# Fitting a minibinder to a PTS EIIA domain

The binder covers a patch of helices and loops where nonpolar side chains lie among charged and polar ones. This surface belongs to a PTS EIIA type-4 domain-containing protein from Erysipelotrichales.

Target sequence: MIGILLISHGPLAQGLKETYCFFNDESDLLDVLCLQEKDDPADFHEKLSLKCDELDQGDGILIFCDIPGGSPANQAQILQAQRKHDLHIISGCNLIMVLEAYISRNFMDLDALCKHCIAKGRESIMELQLSNVEEADEDAEF

Starting binder, a three-helix design of 63 residues: MTPRERLLAEARRHGPVMREHFGGEYERFLAAIRNADPAELEKLRRAFRLYRKRMRIEGRIEQ

Backbone model:
């Protein structure tokens, strides 16, 4: 099964995991690592490596991070370049990507899962339209 | 009905919506259900439950 790792500056990754747990109480092979302001990049890299060792069950790992080019993303790319794990890394993570990853890792391989999560995460970002509400079945809100 | 047969029936009942959402990976989902051992089948059932919950919130499937 594909491992899922959420990494971020500060508590964002933890917040995404906790919000994920609002919808689903199972978090098997789903973990987080948050960079604190005091953290040394080498300490973060070591924690990241240990998390990946725990998450890699032979089907690779999908990593979600916040800012492309930020320290968490850079450390993940350094680990990826070591080729110890099959890693795919997605920046700009949102909750929809995390939900899609959990659902779809059960029947997609890592490359397909990565592409799917990007597509669905981007698709979920839209300006909500009032006219669509008037056309919708009001019972469909639940 | 067996748990496998029930999950396949539910997945096929929502086939048009799921095919729109997953594209060709919908067929891989069906194949995974057909070939799953009991532990894998339970994981697929939980994943499908989460999918349905989300789609119901979005108004893409009925109750």

Every structure and binding effect here is computed, not measured. Mutations always refer to the binder, and each trial is built on and compared with the running best, initially the starting design.

## Trial 1

What do H21L in helix 1 and K53I in helix 3 do?

The variant underperforms heavily in silico and is dropped. Binder His21 hydrogen-bonds to target Glu100 and Lys120, the latter through a backbone group, while binder Lys53 only grazes the surface. Leucine's side chain cannot hydrogen-bond, a plausible cost, but without a reliable model of this complex neither mutation can be singled out.

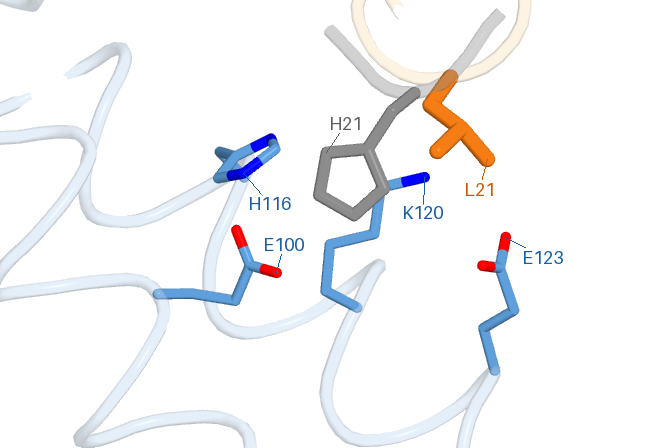
H21L laid onto the earlier pose near target Glu100 and Lys120, with the old side chain gray, the new one orange and target residues blue. Here and below, any dashes link polar atoms that lie close in one sampled model; the discussion ignores those that don't recur across predictions.

## Trial 2

How does helix 2 respond to E25Y and F29I?

The design performs about the same, so the running best stays. Tyrosine trades the glutamate's contact with target Phe107 for Ala112 and keeps Met108. Isoleucine still meets target Phe107, while binder Phe22 loses target His116. These shifts may offset one another.

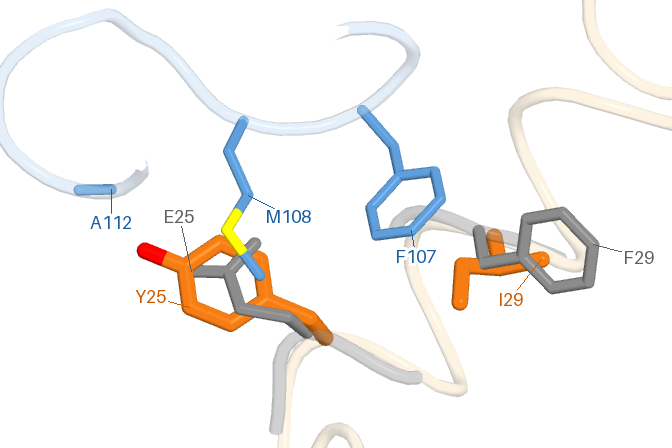
E25Y and F29I beside target Phe107, Met108 and Ala112.

## Trial 3

What follows from R28T in helix 2 and A47G in helix 3?

This pair outperforms in silico by a wide margin, and both mutations carry forward. Position 28 stays peripheral. Alanine at 47 rests against target Ile103, which glycine only skims. Elsewhere, binder Phe22, Lys43 and Leu44 gain target Met108, Asn106 and Phe107, respectively, although binder Glu25 loses target Phe107. Removing a methyl group may let the helices settle closer, but T28's share cannot be separated out.

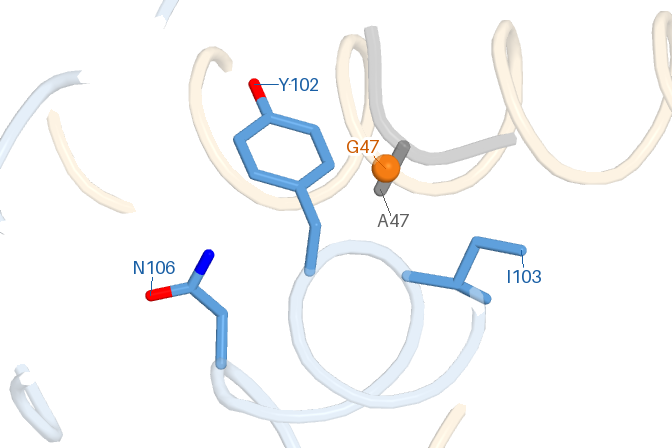
A47G opposite target Tyr102, Ile103 and Asn106.

## Trial 4

What happens with F22V in helix 1 and F29W in helix 2?

The result underperforms badly in silico and is discarded. Binder Phe22 spans target Ile103, Phe107, Met108 and His116, whereas valine reaches only Phe107 and Met108. Tryptophan preserves position 29's contact with target Phe107, but binder Lys43 loses target Asn106. Valine is probably too short, though tryptophan's bulk could also contribute.

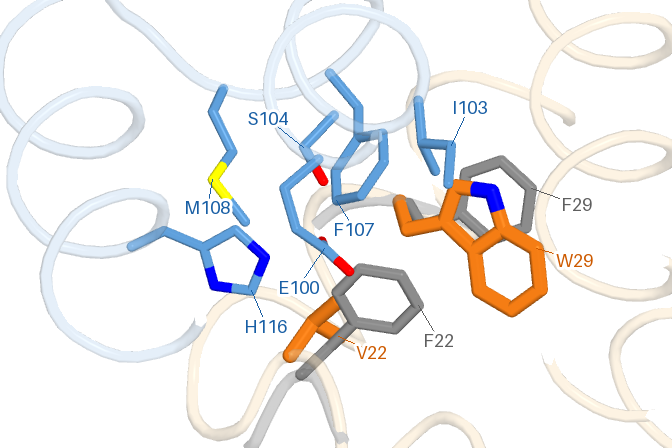
F22V and F29W among target Ile103, Phe107, Met108 and His116.

## Trial 5

How do R46K and R54M in helix 3 fare?

They roughly match the running best and are not kept. Lysine preserves the salt bridge to target Glu26. Methionine keeps target Leu99 but gives up arginine's contact with Ile96 and salt bridge to Glu100, suggesting that this second bridge is dispensable.

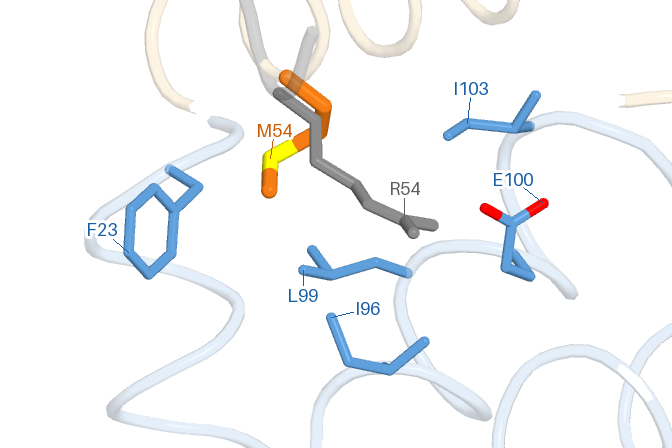
R54M near target Ile96, Leu99 and Glu100.

## Trial 6

What about E25R in helix 2 with Y51L in helix 3?

Performance in silico is essentially level, and neither is retained. Arginine keeps target Met108 and adds Ala112, while leucine takes over tyrosine's contact with target Ile103. Binder Thr28 gains target Phe107 as binder Phe22 loses target Ile103. Position 25 appears to tolerate either charge.

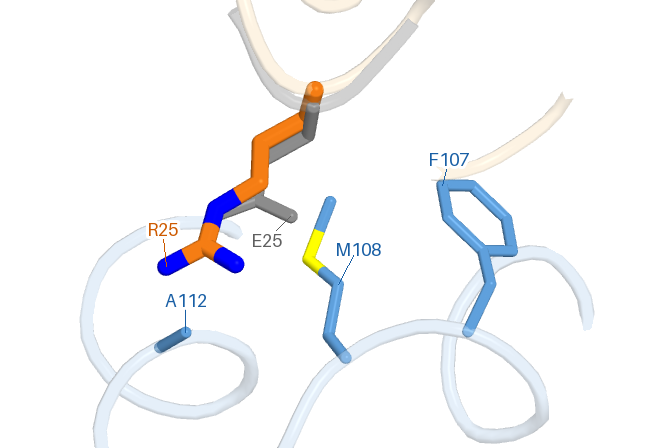
E25R alongside target Phe107, Met108 and Ala112.

## Trial 7

Where do E25H in helix 2 and R54L in helix 3 leave the design?

It outperforms in silico and becomes the running best. Histidine lies against target Met108, as glutamate does. Leucine forfeits the salt bridge to target Glu100 and only brushes Ile96 and Leu99, while binder Arg46 packs less against target Glu26. Avoiding a partly buried charge at 54 might help, but the contacts offer no clear explanation.

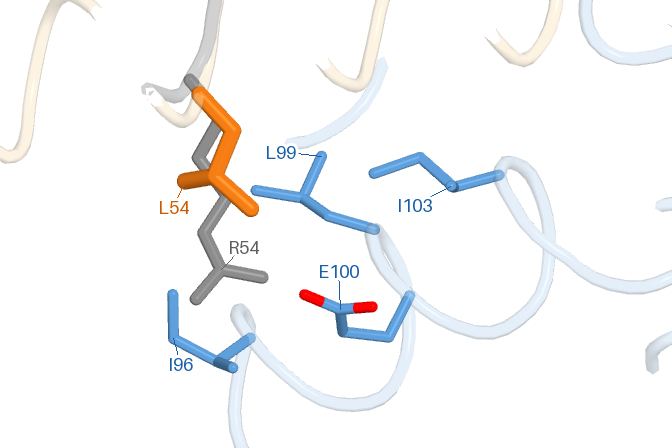
R54L facing target Ile96, Leu99, Glu100 and Ile103.

## Trial 8

What comes of L44A, Y51M and L54I, all in helix 3?

Together they underperform severely in silico and are rejected. In the running best, binder Leu44 covers target Asn106 and Phe107, binder Tyr51 meets target Ile103, and binder Leu54 makes little contact. The variant cannot be placed reliably. Shortening residue 44 may remove support, and isoleucine suits helices less than leucine does.

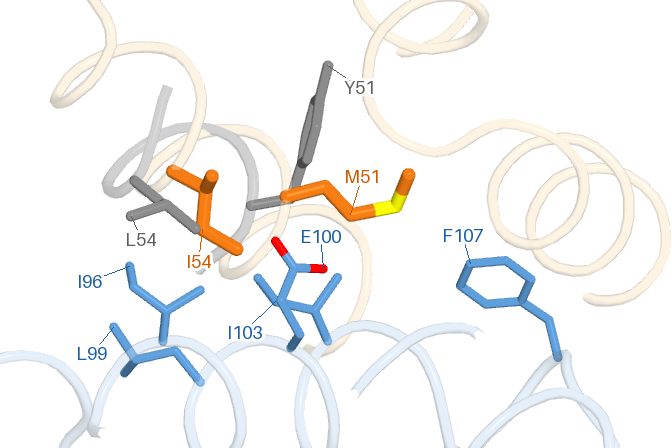
L54I and Y51M laid onto the earlier pose near target Leu99, Glu100 and Ile103.

## Trial 9

How does helix 3 take G47E and L54M?

The variant strongly underperforms in silico, leaving the running best unchanged. Unlike glycine, glutamate presses against target Tyr102, Ile103 and Asn106, hydrogen-bonding to the last, and methionine engages target Leu99. Yet binder Lys43, Leu44 and Lys53 lose their packing against target Asn106, Phe107 and Phe23, respectively. A long side chain at 47 may prop the helix away from the surface.

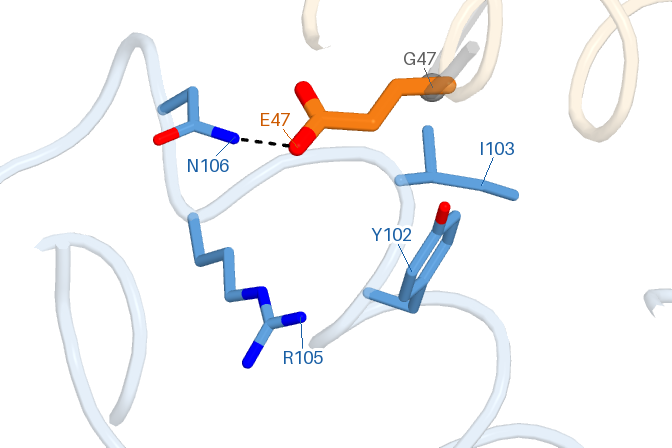
G47E next to target Tyr102, Ile103 and Asn106.

## Trial 10

What is the effect of T28Q in helix 2 with R46K and G47A in helix 3?

The combination underperforms in silico and is set aside. Glutamine remains peripheral, and lysine keeps the bridge to target Glu26. Alanine regains target Ile103, but binder Lys43 loses target Met1 and Asn106, and binder Leu44 loses target Phe107. This partly reverses trial 3, suggesting that even a methyl group crowds position 47.

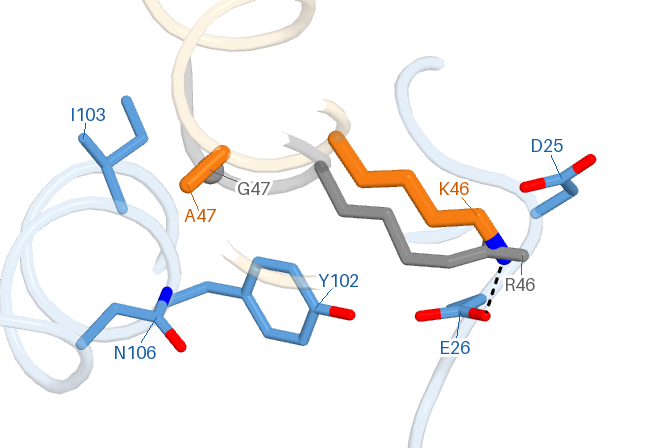
R46K and G47A with target Glu26, Tyr102 and Ile103.

## Trial 11

How do F29M in helix 2 and R46E and Y51W in helix 3 compare?

They underperform in silico, so none is kept. Methionine and tryptophan maintain the contacts with target Phe107 and Ile103. Glutamate hydrogen-bonds to target Tyr102, but replaces the salt bridge to Glu26 with a pair of neighbouring negative charges. Repulsion is a likely cost, and binder Lys43 also trades its packing for a bridge to target Asp28.

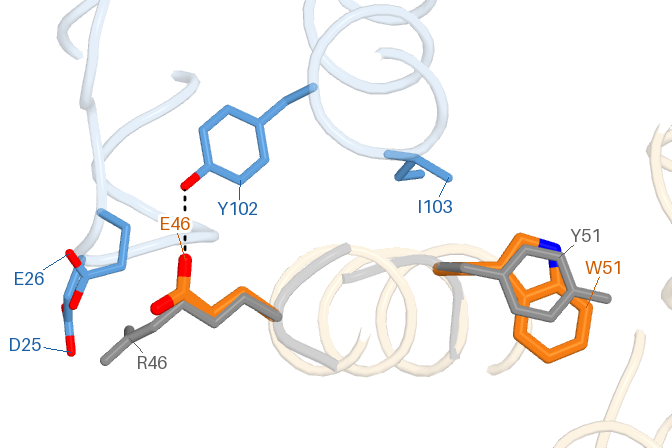
R46E and Y51W near target Glu26, Tyr102 and Ile103.

## Trial 12

What do H14Y in helix 1 and D37N in a loop bring?

The design about ties the running best, which stays. Neither position has a lasting contact with the target before or after, which probably accounts for the tie.

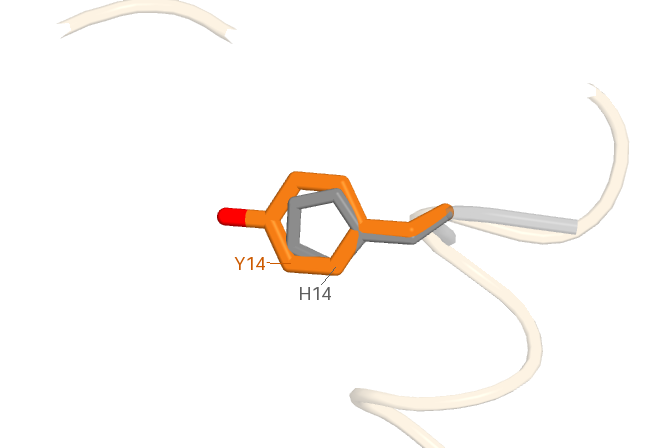
H14Y, with no target residue close enough to draw.

## Trial 13

What happens when helix 3 receives K43F and L50P?

The design underperforms drastically in silico and is abandoned. Binder Lys43 normally meets target Met1 and Asn106, while binder Leu50 nestles among target Phe23, Asn24, Leu99, Tyr102 and Ile103. No dependable complex emerges for the variant. Proline probably both removes this central packing and distorts the helix, though K43F may add to the damage.

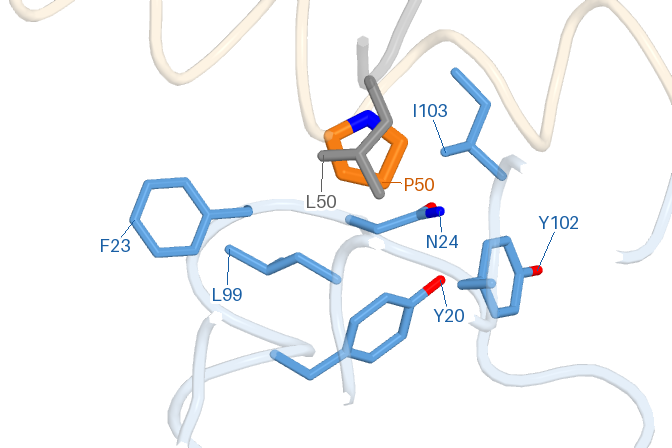
L50P amid target Phe23, Leu99, Tyr102 and Ile103.

## Trial 14

How do L50Y and Y51V, neighbours in helix 3, perform?

In silico they underperform by a large margin and go no further. They replace the leucine in the target's mostly nonpolar pocket and the tyrosine on target Ile103, and the variant's placement is uncertain. Tyrosine may be too large and polar for that pocket, while valine is short and favors helices poorly.

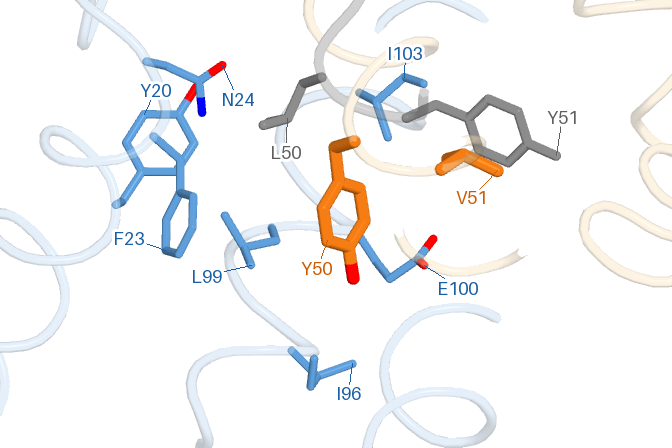
L50Y and Y51V by target Phe23, Leu99 and Ile103.

## Trial 15

What results from R46N and E58Q in helix 3, plus E62P in the terminal loop?

This set outperforms in silico, and all three carry forward. Asparagine replaces the salt bridge to target Glu26 with a hydrogen bond. Position 58 still only grazes target Ile96, and 62 remains without steady contact. A short, neutral partner may cost less to immobilize than arginine, though removing two acidic residues could matter too.

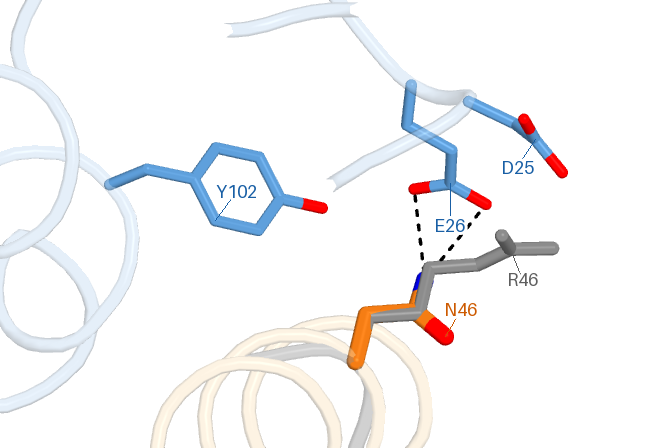
R46N beside target Asp25, Glu26 and Tyr102.

## Trial 16

What if N46R and L54R restore two original arginines in helix 3?

The reversion underperforms in silico and is not adopted. Binder Arg46 loses asparagine's hydrogen bond to target Glu26 without recovering a salt bridge. Binder Arg54 does bridge to target Glu100 and packs against Ile96 more than leucine does. That bridge may not repay the cost of stripping water from its charges, but either mutation could be responsible.

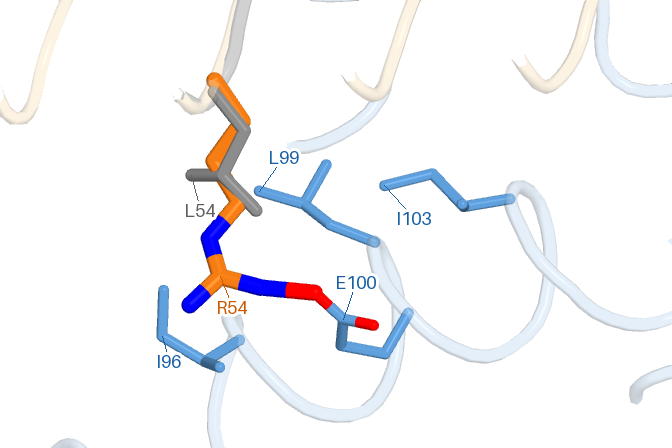
L54R opposite target Ile96, Leu99 and Glu100.

## Trial 17

How do H25F and F29M in helix 2 combine with L44F in helix 3?

They underperform sharply in silico, and the running best stands. Phenylalanine at 25 adds target Phe107 and Ala112 to histidine's Met108 contact, and positions 29 and 44 keep their partners. Binder Lys43 swaps packing against target Asn106 for a backbone hydrogen bond. Crowding around target Phe107 is conceivable, but the contacts do not explain so large a drop.

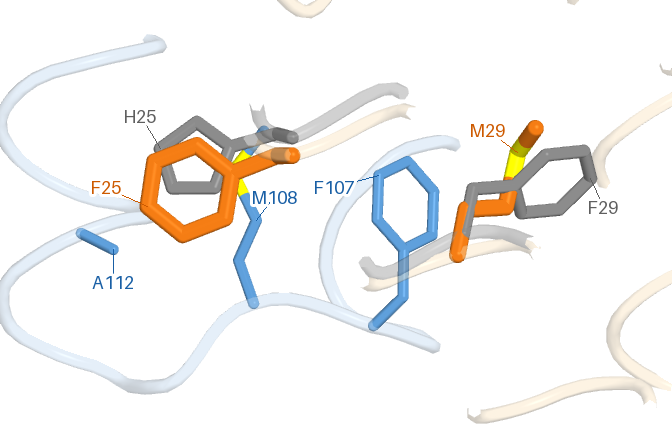
H25F and F29M around target Phe107, Met108 and Ala112.

## What this target wants

The overall best comes from trial 15. It carries E25H, R28T, R46N, A47G, R54L, E58Q and E62P, and far outperforms the start in silico, with a confidently predicted interface.

Final sequence: MTPRERLLAEARRHGPVMREHFGGHYETFLAAIRNADPAELEKLRNGFRLYRKLMRIQGRIPQ

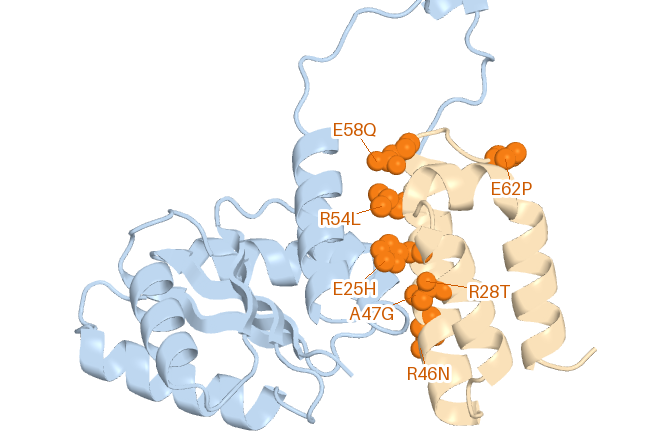
The final complex, with the target pale blue, the binder pale orange and side chains that differ from the start as orange spheres.

The predictions favor a closely fitted nonpolar centre. Binder Leu50 fills the pocket between target Phe23 and Ile103, flanked by binder Tyr51, Lys53 and Ile57, while binder Phe22, Phe29 and Leu44 surround target Phe107. Glycine at 47 seems to let this surface sit close.

Around the edge, they favor binder His21 and Asn46 as hydrogen-bond partners for target Glu100 and Glu26, binder Lys43 against target Met1 and Asn106, and leucine at 54, where a salt bridge appears unnecessary. Position 25 accepts several side chains that reach target Met108.

Because mutations come in groups, individual warnings remain inferences. The predictions argue against any side chain at 47, proline or tyrosine at 50, negative charge at 46, smaller residues at 22 or 44, and loss of hydrogen bonding at 21.